Side-chain choices for a minibinder against a MerR family regulator

How can a small protein cover a largely hydrophobic set of helices while accommodating the acidic and basic side chains among them? That is the problem posed by this site on a MerR family transcriptional regulator from Eubacteriales. All structures and binding effects described here are predicted by computation, and none has been measured.

The target sequence, possibly one domain of the protein: MEYGIHALAGLAGVSARTLRYYDQIGLLRPSGTTEAGYRLYGEREVDLLQQILFYRALGVPLKEIARIVQADGFDRLRALESHLSALYARQTSFILFDFSNTKK

The starting minibinder, 73 residues long: DDELERLRYRFFIRGLARIAVRMARASGNPTYENARRLYNLFKALVEAQGFPPPPLSEEDEREVEELIRRYLA

Predicted starting complex, target first:
Amino acid sequence: MEYGIHALAGLAGVSARTLRYYDQIGLLRPSGTTEAGYRLYGEREVDLLQQILFYRALGVPLKEIARIVQADGFDRLRALESHLSALYARQTSFILFDFSNTKK
Amino acid sequence: DDELERLRYRFFIRGLARIAVRMARASGNPTYENARRLYNLFKALVEAQGFPPPPLSEEDEREVEELIRRYLA
Repeated sequence: MEYGIHALAGLAGVSARTLRYYDQIGLLRPSGTTEAGYRLYGEREVDLLQQILFYRALGVPLKEIARIVQADGFDRLRALESHLSALYARQTSFILFDFSNTKK
Repeated sequence: DDELERLRYRFFIRGLARIAVRMARASGNPTYENARRLYNLFKALVEAQGFPPPPLSEEDEREVEELIRRYLA
């Protein structure tokens, strides 16, 4: 399933302008275009947008989001831990740091 | 527009489930128990940031379980 820019923006609760900006800065590029030049977004791009929105909802700056989504899984886990630690350091940090469910 | 809000919420929930499974895998504990725990934690964190999702119906709760299990498979 592929989405046009307005359909995806509506579904994700963002503006088409936001999606064009993400394309412009290389954070989220469309999978392709129609013959008329309209942007198309596939499952991989939807997945990436969902990640971006999650980090945006947590207050992560776009520069940090770009670093996180481009990192491999271990580095991405570490970047998320660091941000959450800074955000919730006193109260939630050691619960949030235990992604493996092996620490208390 | 209630229908649009439900569609946006389900879009967001699917995203949380995918992220939770990815973090469970990256952590070395890719089990339903851990992925569901992480999903619940991430949802609570987003709510604390002032983006509370609508309350989940029983159908929504079943959908979350199915999504997590599917993404773990």

At the start, the binder's first helix sets Phe11 among target Leu8, Leu11, Ala12, Val46 and Gln50, while its Arg18 and Arg22 form salt bridges with target Asp47. Binder Leu16 and Ile19, together with Phe42 and Val46 from the second helix, meet target Phe54. Each variant is made from the baseline, meaning the best design so far, and compared with it. Substitutions always refer to the binder.

What does M23S do in the first helix? Predicted affinity is higher, and this variant becomes the baseline. Methionine lies against target Arg76, Leu77 and Leu80, whereas serine only grazes the leucines. Elsewhere, binder Phe11 gains target Leu53, binder Phe12 reaches target Ala57, and binder Arg37 hydrogen-bonds to the backbone of target Phe99. The smaller side chain may let the surfaces settle together.

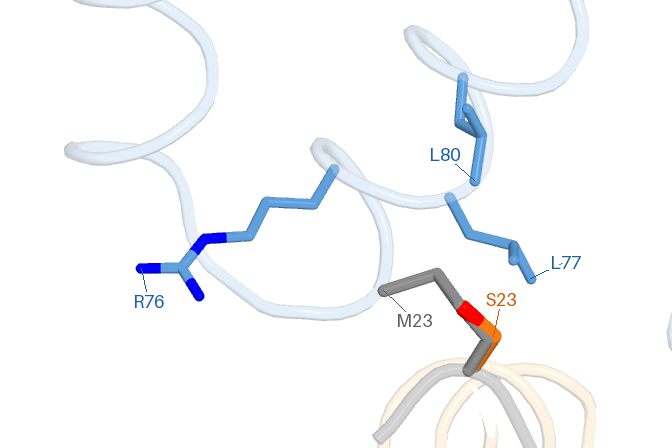
M23S beside target Arg76, Leu77 and Leu80, with the old side chain gray, the new one orange and target residues blue. Dashes in these pictures mark polar contacts in a single prediction; a bond that most other predictions lack is treated as absent in the text.

How does R70E, a charge reversal in the third helix, fare? Predicted binding is essentially unchanged, and the baseline stays. Neither arginine nor glutamate keeps a contact with the target, which probably explains the indifference to charge.

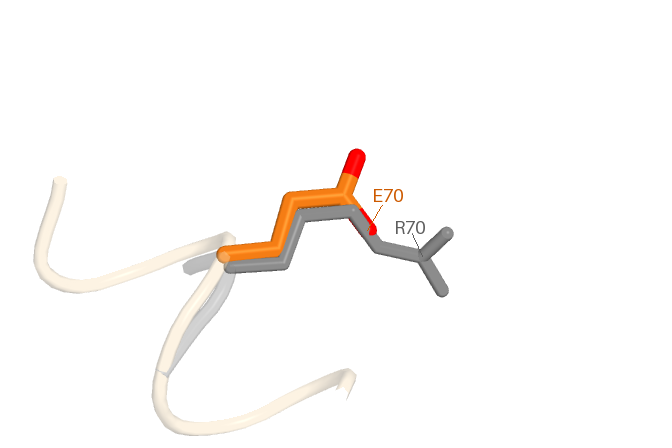
R70E, with no target residue close enough to draw.

What happens with R8K/R22L in the first helix? Predicted binding is much weaker, so the pair is dropped. Binder Arg8 hydrogen-bonds to the backbone of target Gly10, which lysine merely brushes. Leucine cannot replace the salt bridge from binder Arg22 to target Asp47, although it removes a positive charge near target Arg76. The contacts gained with M23S also vanish. Either substitution could be responsible.

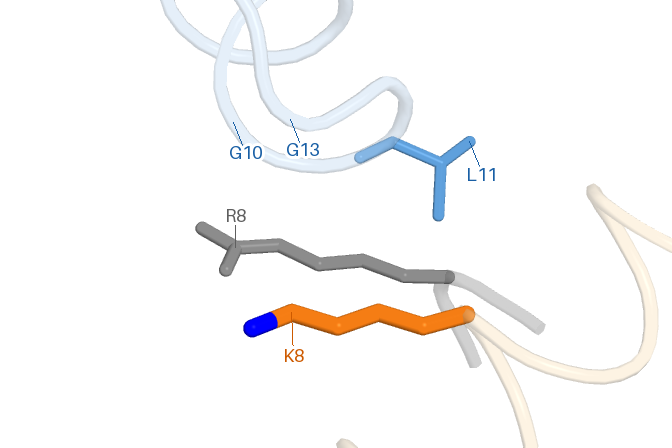
R8K beside target Gly10, Leu11 and Gly13.

What comes of D1S/F42Y? The predicted effect is positive, and both substitutions enter the baseline. The binder's first residue has no lasting target contact in either form. In the second helix, tyrosine meets target Phe54, Leu80 and Phe99 just as phenylalanine does. These contacts neither explain the gain nor show which substitution supplies it.

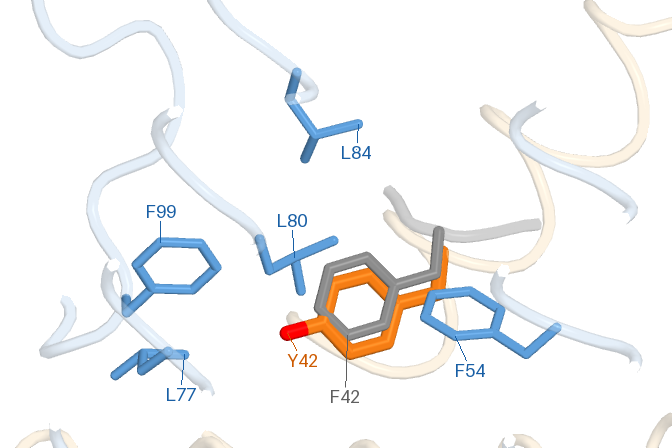
F42Y among target Phe54, Leu77, Leu80, Leu84 and Phe99.

How does the design respond to F12G/A26L in the first helix? Predicted affinity is far lower, and the baseline stands. Glycine removes a ring that rests against target Leu53, Phe54 and Ala57, and may also loosen the helix. Binder position 26 trades target Gly73 and Leu77 for target Gln51 as the binder adopts a different pose. Lost hydrophobic cover, added bulk or both could drive that move.

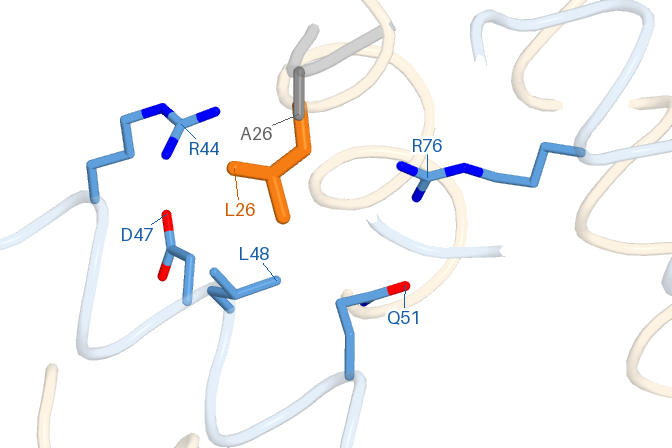
A26L near target Asp47, Gln51 and Arg76, with the old binder laid onto the new pose.

What about L7Q/R37F/Q49A? The combination is expected to reduce affinity and is not kept. Binder position 7 skims target Leu11 either way. In the second helix, phenylalanine loses the hydrogen bonds from binder Arg37 to the backbone of target Asp98 and Phe99, while binder Ala49 keeps target Leu58 but gives up target Ala57. Binder Ser27 also lets go of target Phe99 and Ser100. No single loss can be assigned the cost.

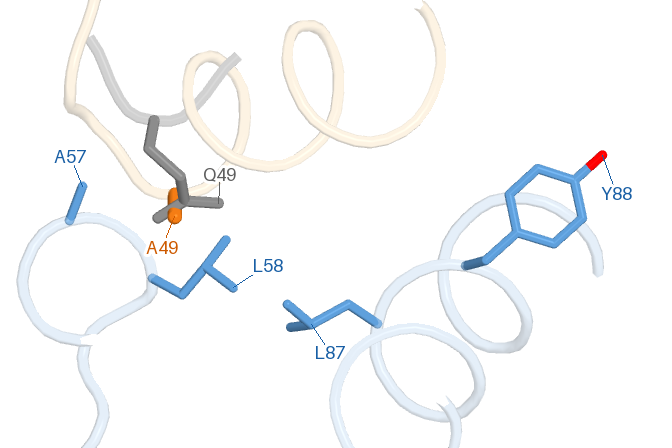
Q49A near target Ala57, Leu58, Leu87 and Tyr88.

What does F11Y do on its own? It is predicted to be very harmful, so phenylalanine stays. Binder Phe11 nestles among target Leu8, Leu11, Ala12, Val46, Gln50 and Leu53, and with tyrosine the binder can no longer be placed reliably. This mostly nonpolar pocket likely offers a hydroxyl neither room nor a hydrogen-bond partner.

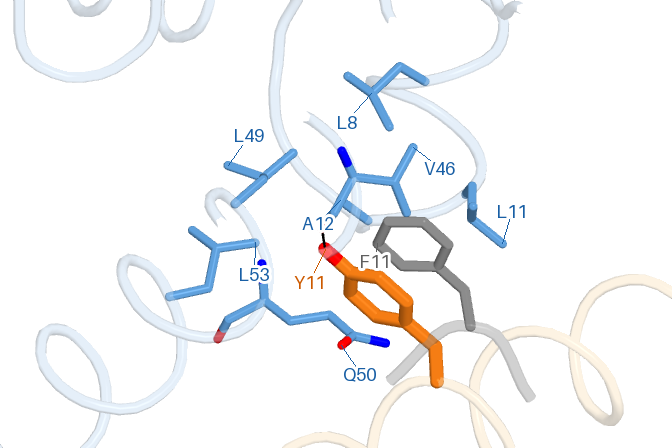
F11Y among target Leu8, Leu11, Ala12, Val46, Gln50 and Leu53.

Where does R8Q/S27A/L45A lead? Predicted binding is stronger, and all three are carried forward. Binder Gln8 preserves arginine's hydrogen bond to the backbone of target Gly10 and its contact with target Gly13. Hydrogen bonds from binder positions 27, 29 and 34 to the target backbone at Phe99 and Ser100 disappear. In the second helix, binder Ala45 largely withdraws from target Leu84 and Tyr88, while binder Tyr42 gains that leucine. Better seating of the ring may outweigh the losses, but the substitutions cannot be credited separately.

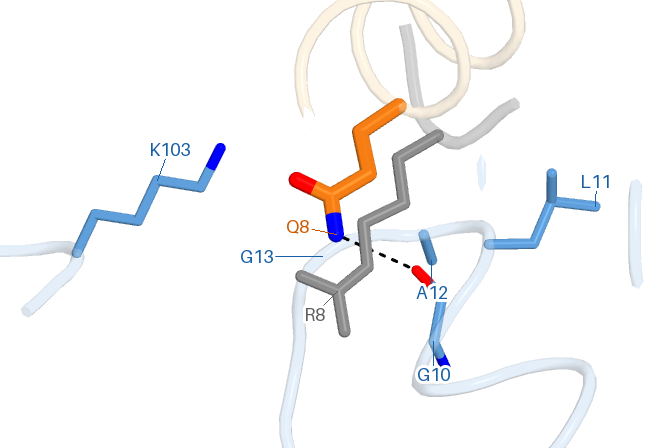
R8Q near target Gly10, Leu11, Ala12 and Gly13.

What is the effect of R22S/Y42F? Predicted affinity is lower, and neither is adopted. Serine loses the salt bridge from binder Arg22 to target Asp47. Phenylalanine retains tyrosine's contacts with target Phe54, Leu80 and Leu84 and adds target Phe99. The missing charge pair looks the likelier cause, though this variant alone cannot establish that.

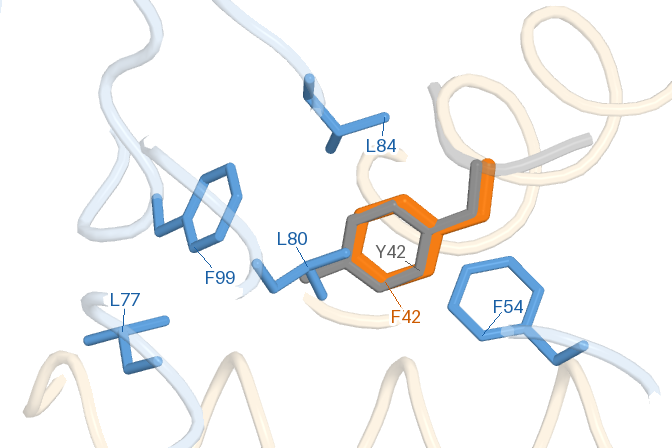
Y42F beside target Phe54, Leu80, Leu84 and Phe99.

How does Q8Y/Y42V/Q49L turn out? The predicted effect is strongly negative, leaving the baseline in place. The substitutions replace the binder's hydrogen-bond donor to target Gly10, its ring against target Phe54, Leu80 and Leu84, and its glutamine beside target Leu58, Leu87 and Phe94. No dependable bound arrangement emerges. Valine may be too short to stand in for the ring, but the other changes could matter too.

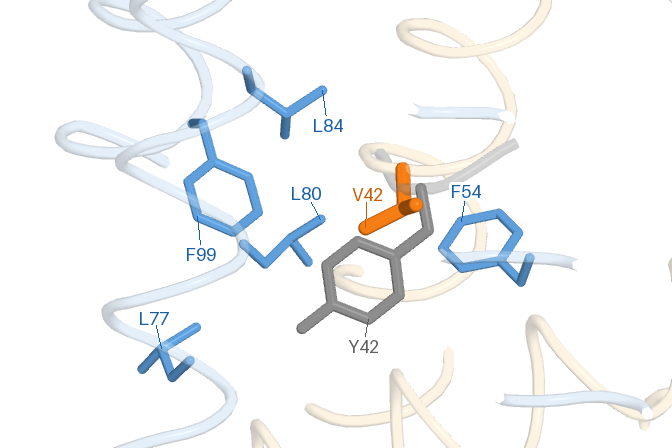
Y42V near target Phe54, Leu80 and Leu84.

What follows from F11I/S23T? Predicted binding is far weaker, and the variant is set aside. Its position on the target is uncertain, so new contacts cannot be read. Branched isoleucine may fit poorly where binder Phe11 inserts a flat ring, and threonine adds bulk near target Leu77 and Leu80.

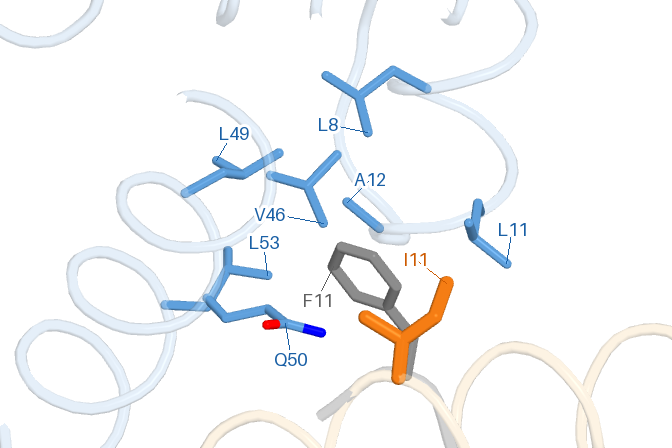
F11I near target Leu8, Leu11, Val46 and Leu53, with the variant laid onto the earlier design's pose.

What does L7A do in the first helix? It is predicted to be harmless but brings no gain, so leucine remains. Both side chains only brush target Leu11, suggesting that the extra hydrocarbon contributes little.

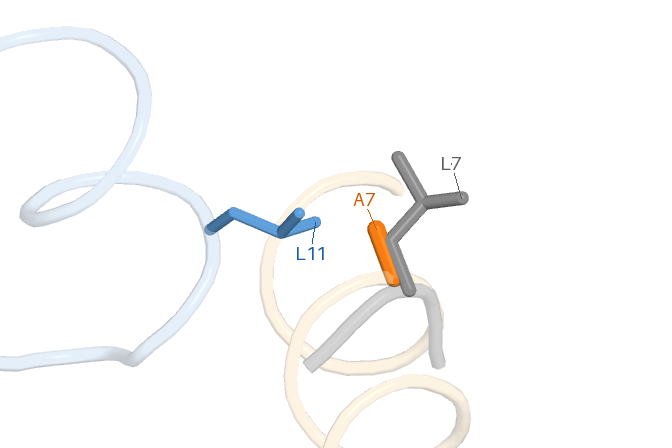
L7A beside target Leu11.

How does Y42D fare in the second helix? It is expected to reduce affinity sharply and is discarded. Aspartate still touches target Phe54 but loses target Leu80 and Leu84, and the binder shifts. A short, charged side chain probably covers this hydrophobic patch poorly while paying a price for shedding water.

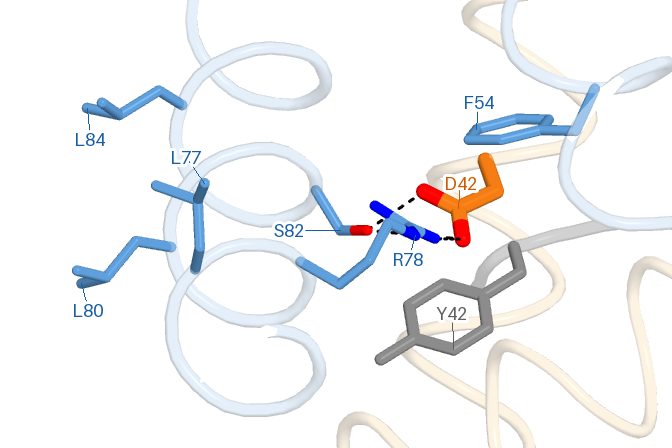
Y42D near target Phe54, Leu77, Leu80 and Leu84.

What about F51Y, in the loop after the second helix? Predicted affinity holds level, and the baseline is unchanged. Either ring rests against target Ala57, so the added hydroxyl seems to find room here, unlike at binder position 11.

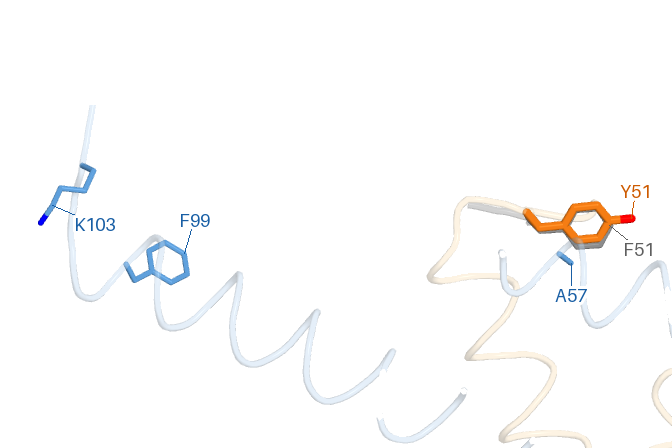
F51Y near target Ala57, Phe99 and Lys103.

What happens with N40D in the second helix? The predicted effect is neutral, and asparagine is retained. Neither side chain engages the target consistently, so the new negative charge presumably stays in water.

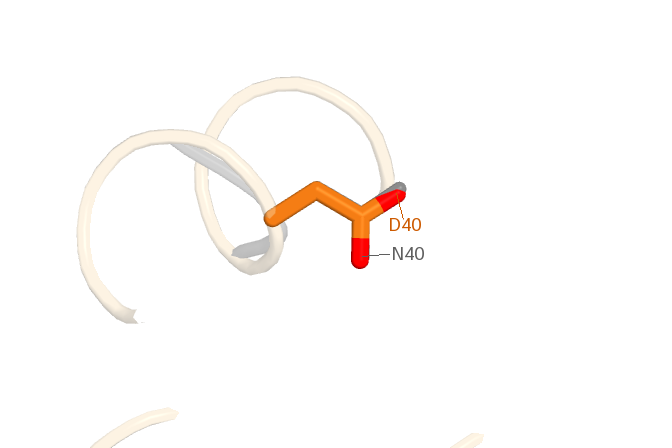
N40D, with no target residue near enough to show.

What does L4R bring to the first helix? Predicted binding is about the same, and the substitution is not taken up. Leucine makes only glancing contact with target Gly10 and arginine finds no stable partner, so little appears to be at stake.

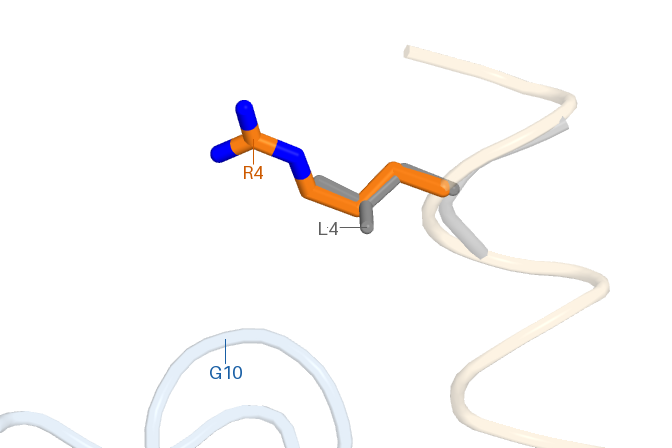
L4R near target Gly10.

How do the loop substitutions N29D/F51Y behave together? They leave predicted affinity about where it is, and the baseline holds. Binder position 29 has no persistent target contact before or after, and the ring at binder position 51 again keeps target Ala57.

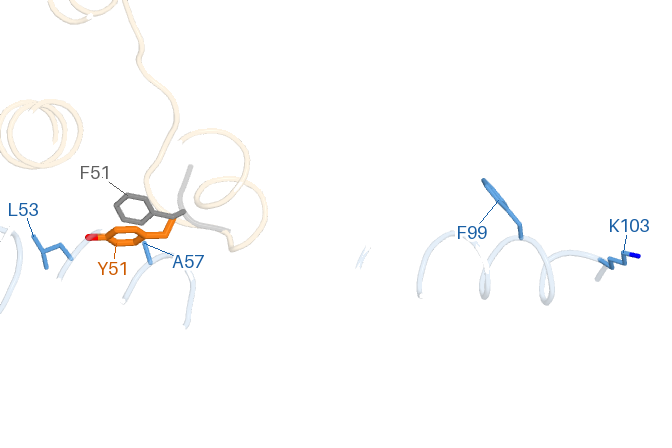
F51Y near target Leu53, Ala57, Phe99 and Lys103.

What results from F11M/S23P/A26V? The set is predicted to be highly harmful and is not carried forward. No trustworthy pose remains. Flexible methionine replaces the pocket-filling ring of binder Phe11, proline can disrupt the first helix, and valine adds branching where binder Ala26 meets target Leu77. Any of these could contribute.

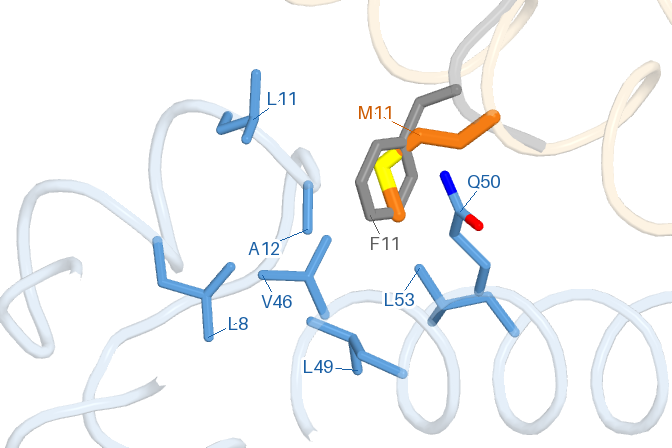
F11M among target Leu8, Leu11, Val46, Gln50 and Leu53.

What does Y42F do by itself? Predicted binding scarcely changes, and tyrosine stays. Phenylalanine keeps target Phe54, Leu80 and Leu84, and it joins binder Ser23 and Ala27 in gaining target Phe99. The hydroxyl thus seems dispensable in this baseline, which points to the loss of binder Arg22 as the cost in R22S/Y42F and leaves the gain from D1S/F42Y unexplained.

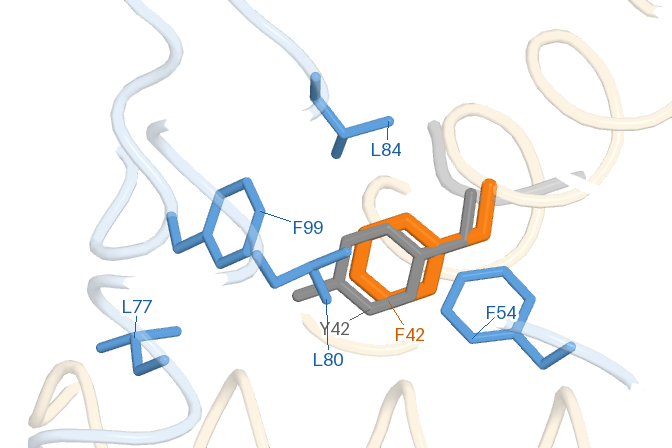
Y42F among target Phe54, Leu77, Leu80, Leu84 and Phe99.

Which design is best overall? It is the one carrying D1S/R8Q/M23S/S27A/F42Y/L45A, with much higher predicted affinity than the start and a confidently modelled interface.

Its sequence: SDELERLQYRFFIRGLARIAVRSARAAGNPTYENARRLYNLYKAAVEAQGFPPPPLSEEDEREVEELIRRYLA

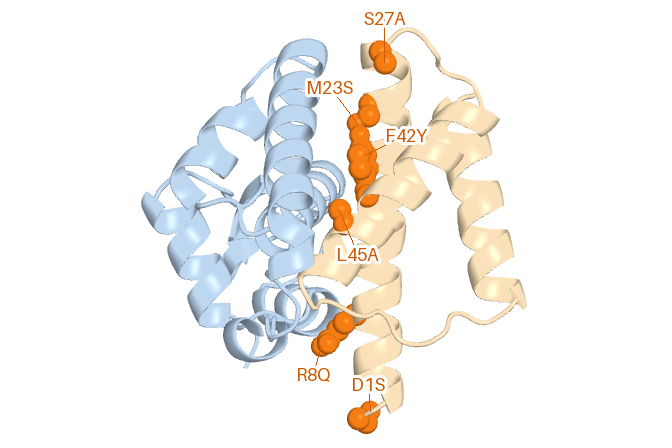
The whole final complex, with the target pale blue, the binder pale orange and side chains that differ from the start as orange spheres.

What does this target want from a binder? The predictions favor two aromatic anchors: phenylalanine at binder position 11, in the pocket lined by target Leu8, Leu11, Val46 and Leu53, and tyrosine or phenylalanine at binder position 42, against target Phe54, Leu80 and Leu84. Binder Phe12, Leu16, Ile19 and Val46 complete the modelled hydrophobic cover around target Phe54, though none is tested alone.

Among polar contacts, they favor binder Arg22 paired with target Asp47, alongside binder Arg18, and a donor such as glutamine or arginine at binder position 8 that reaches the backbone of target Gly10. Serine is preferred to methionine at binder position 23. Alanine at binder positions 26, 27 and 45 and glutamine at 49 also belong to the favored design, although the evidence for them comes from combined substitutions.

The predictions argue against a hydroxyl on the ring at binder position 11, aspartate at 42 and loss of the salt bridge at 22. They also disfavor the tested combinations that remove an aromatic ring from binder positions 11, 12 or 42. The substitutions L4R, L7A, N29D, N40D, F51Y and R70E, all at or beyond the edge of the interface, make little predicted difference.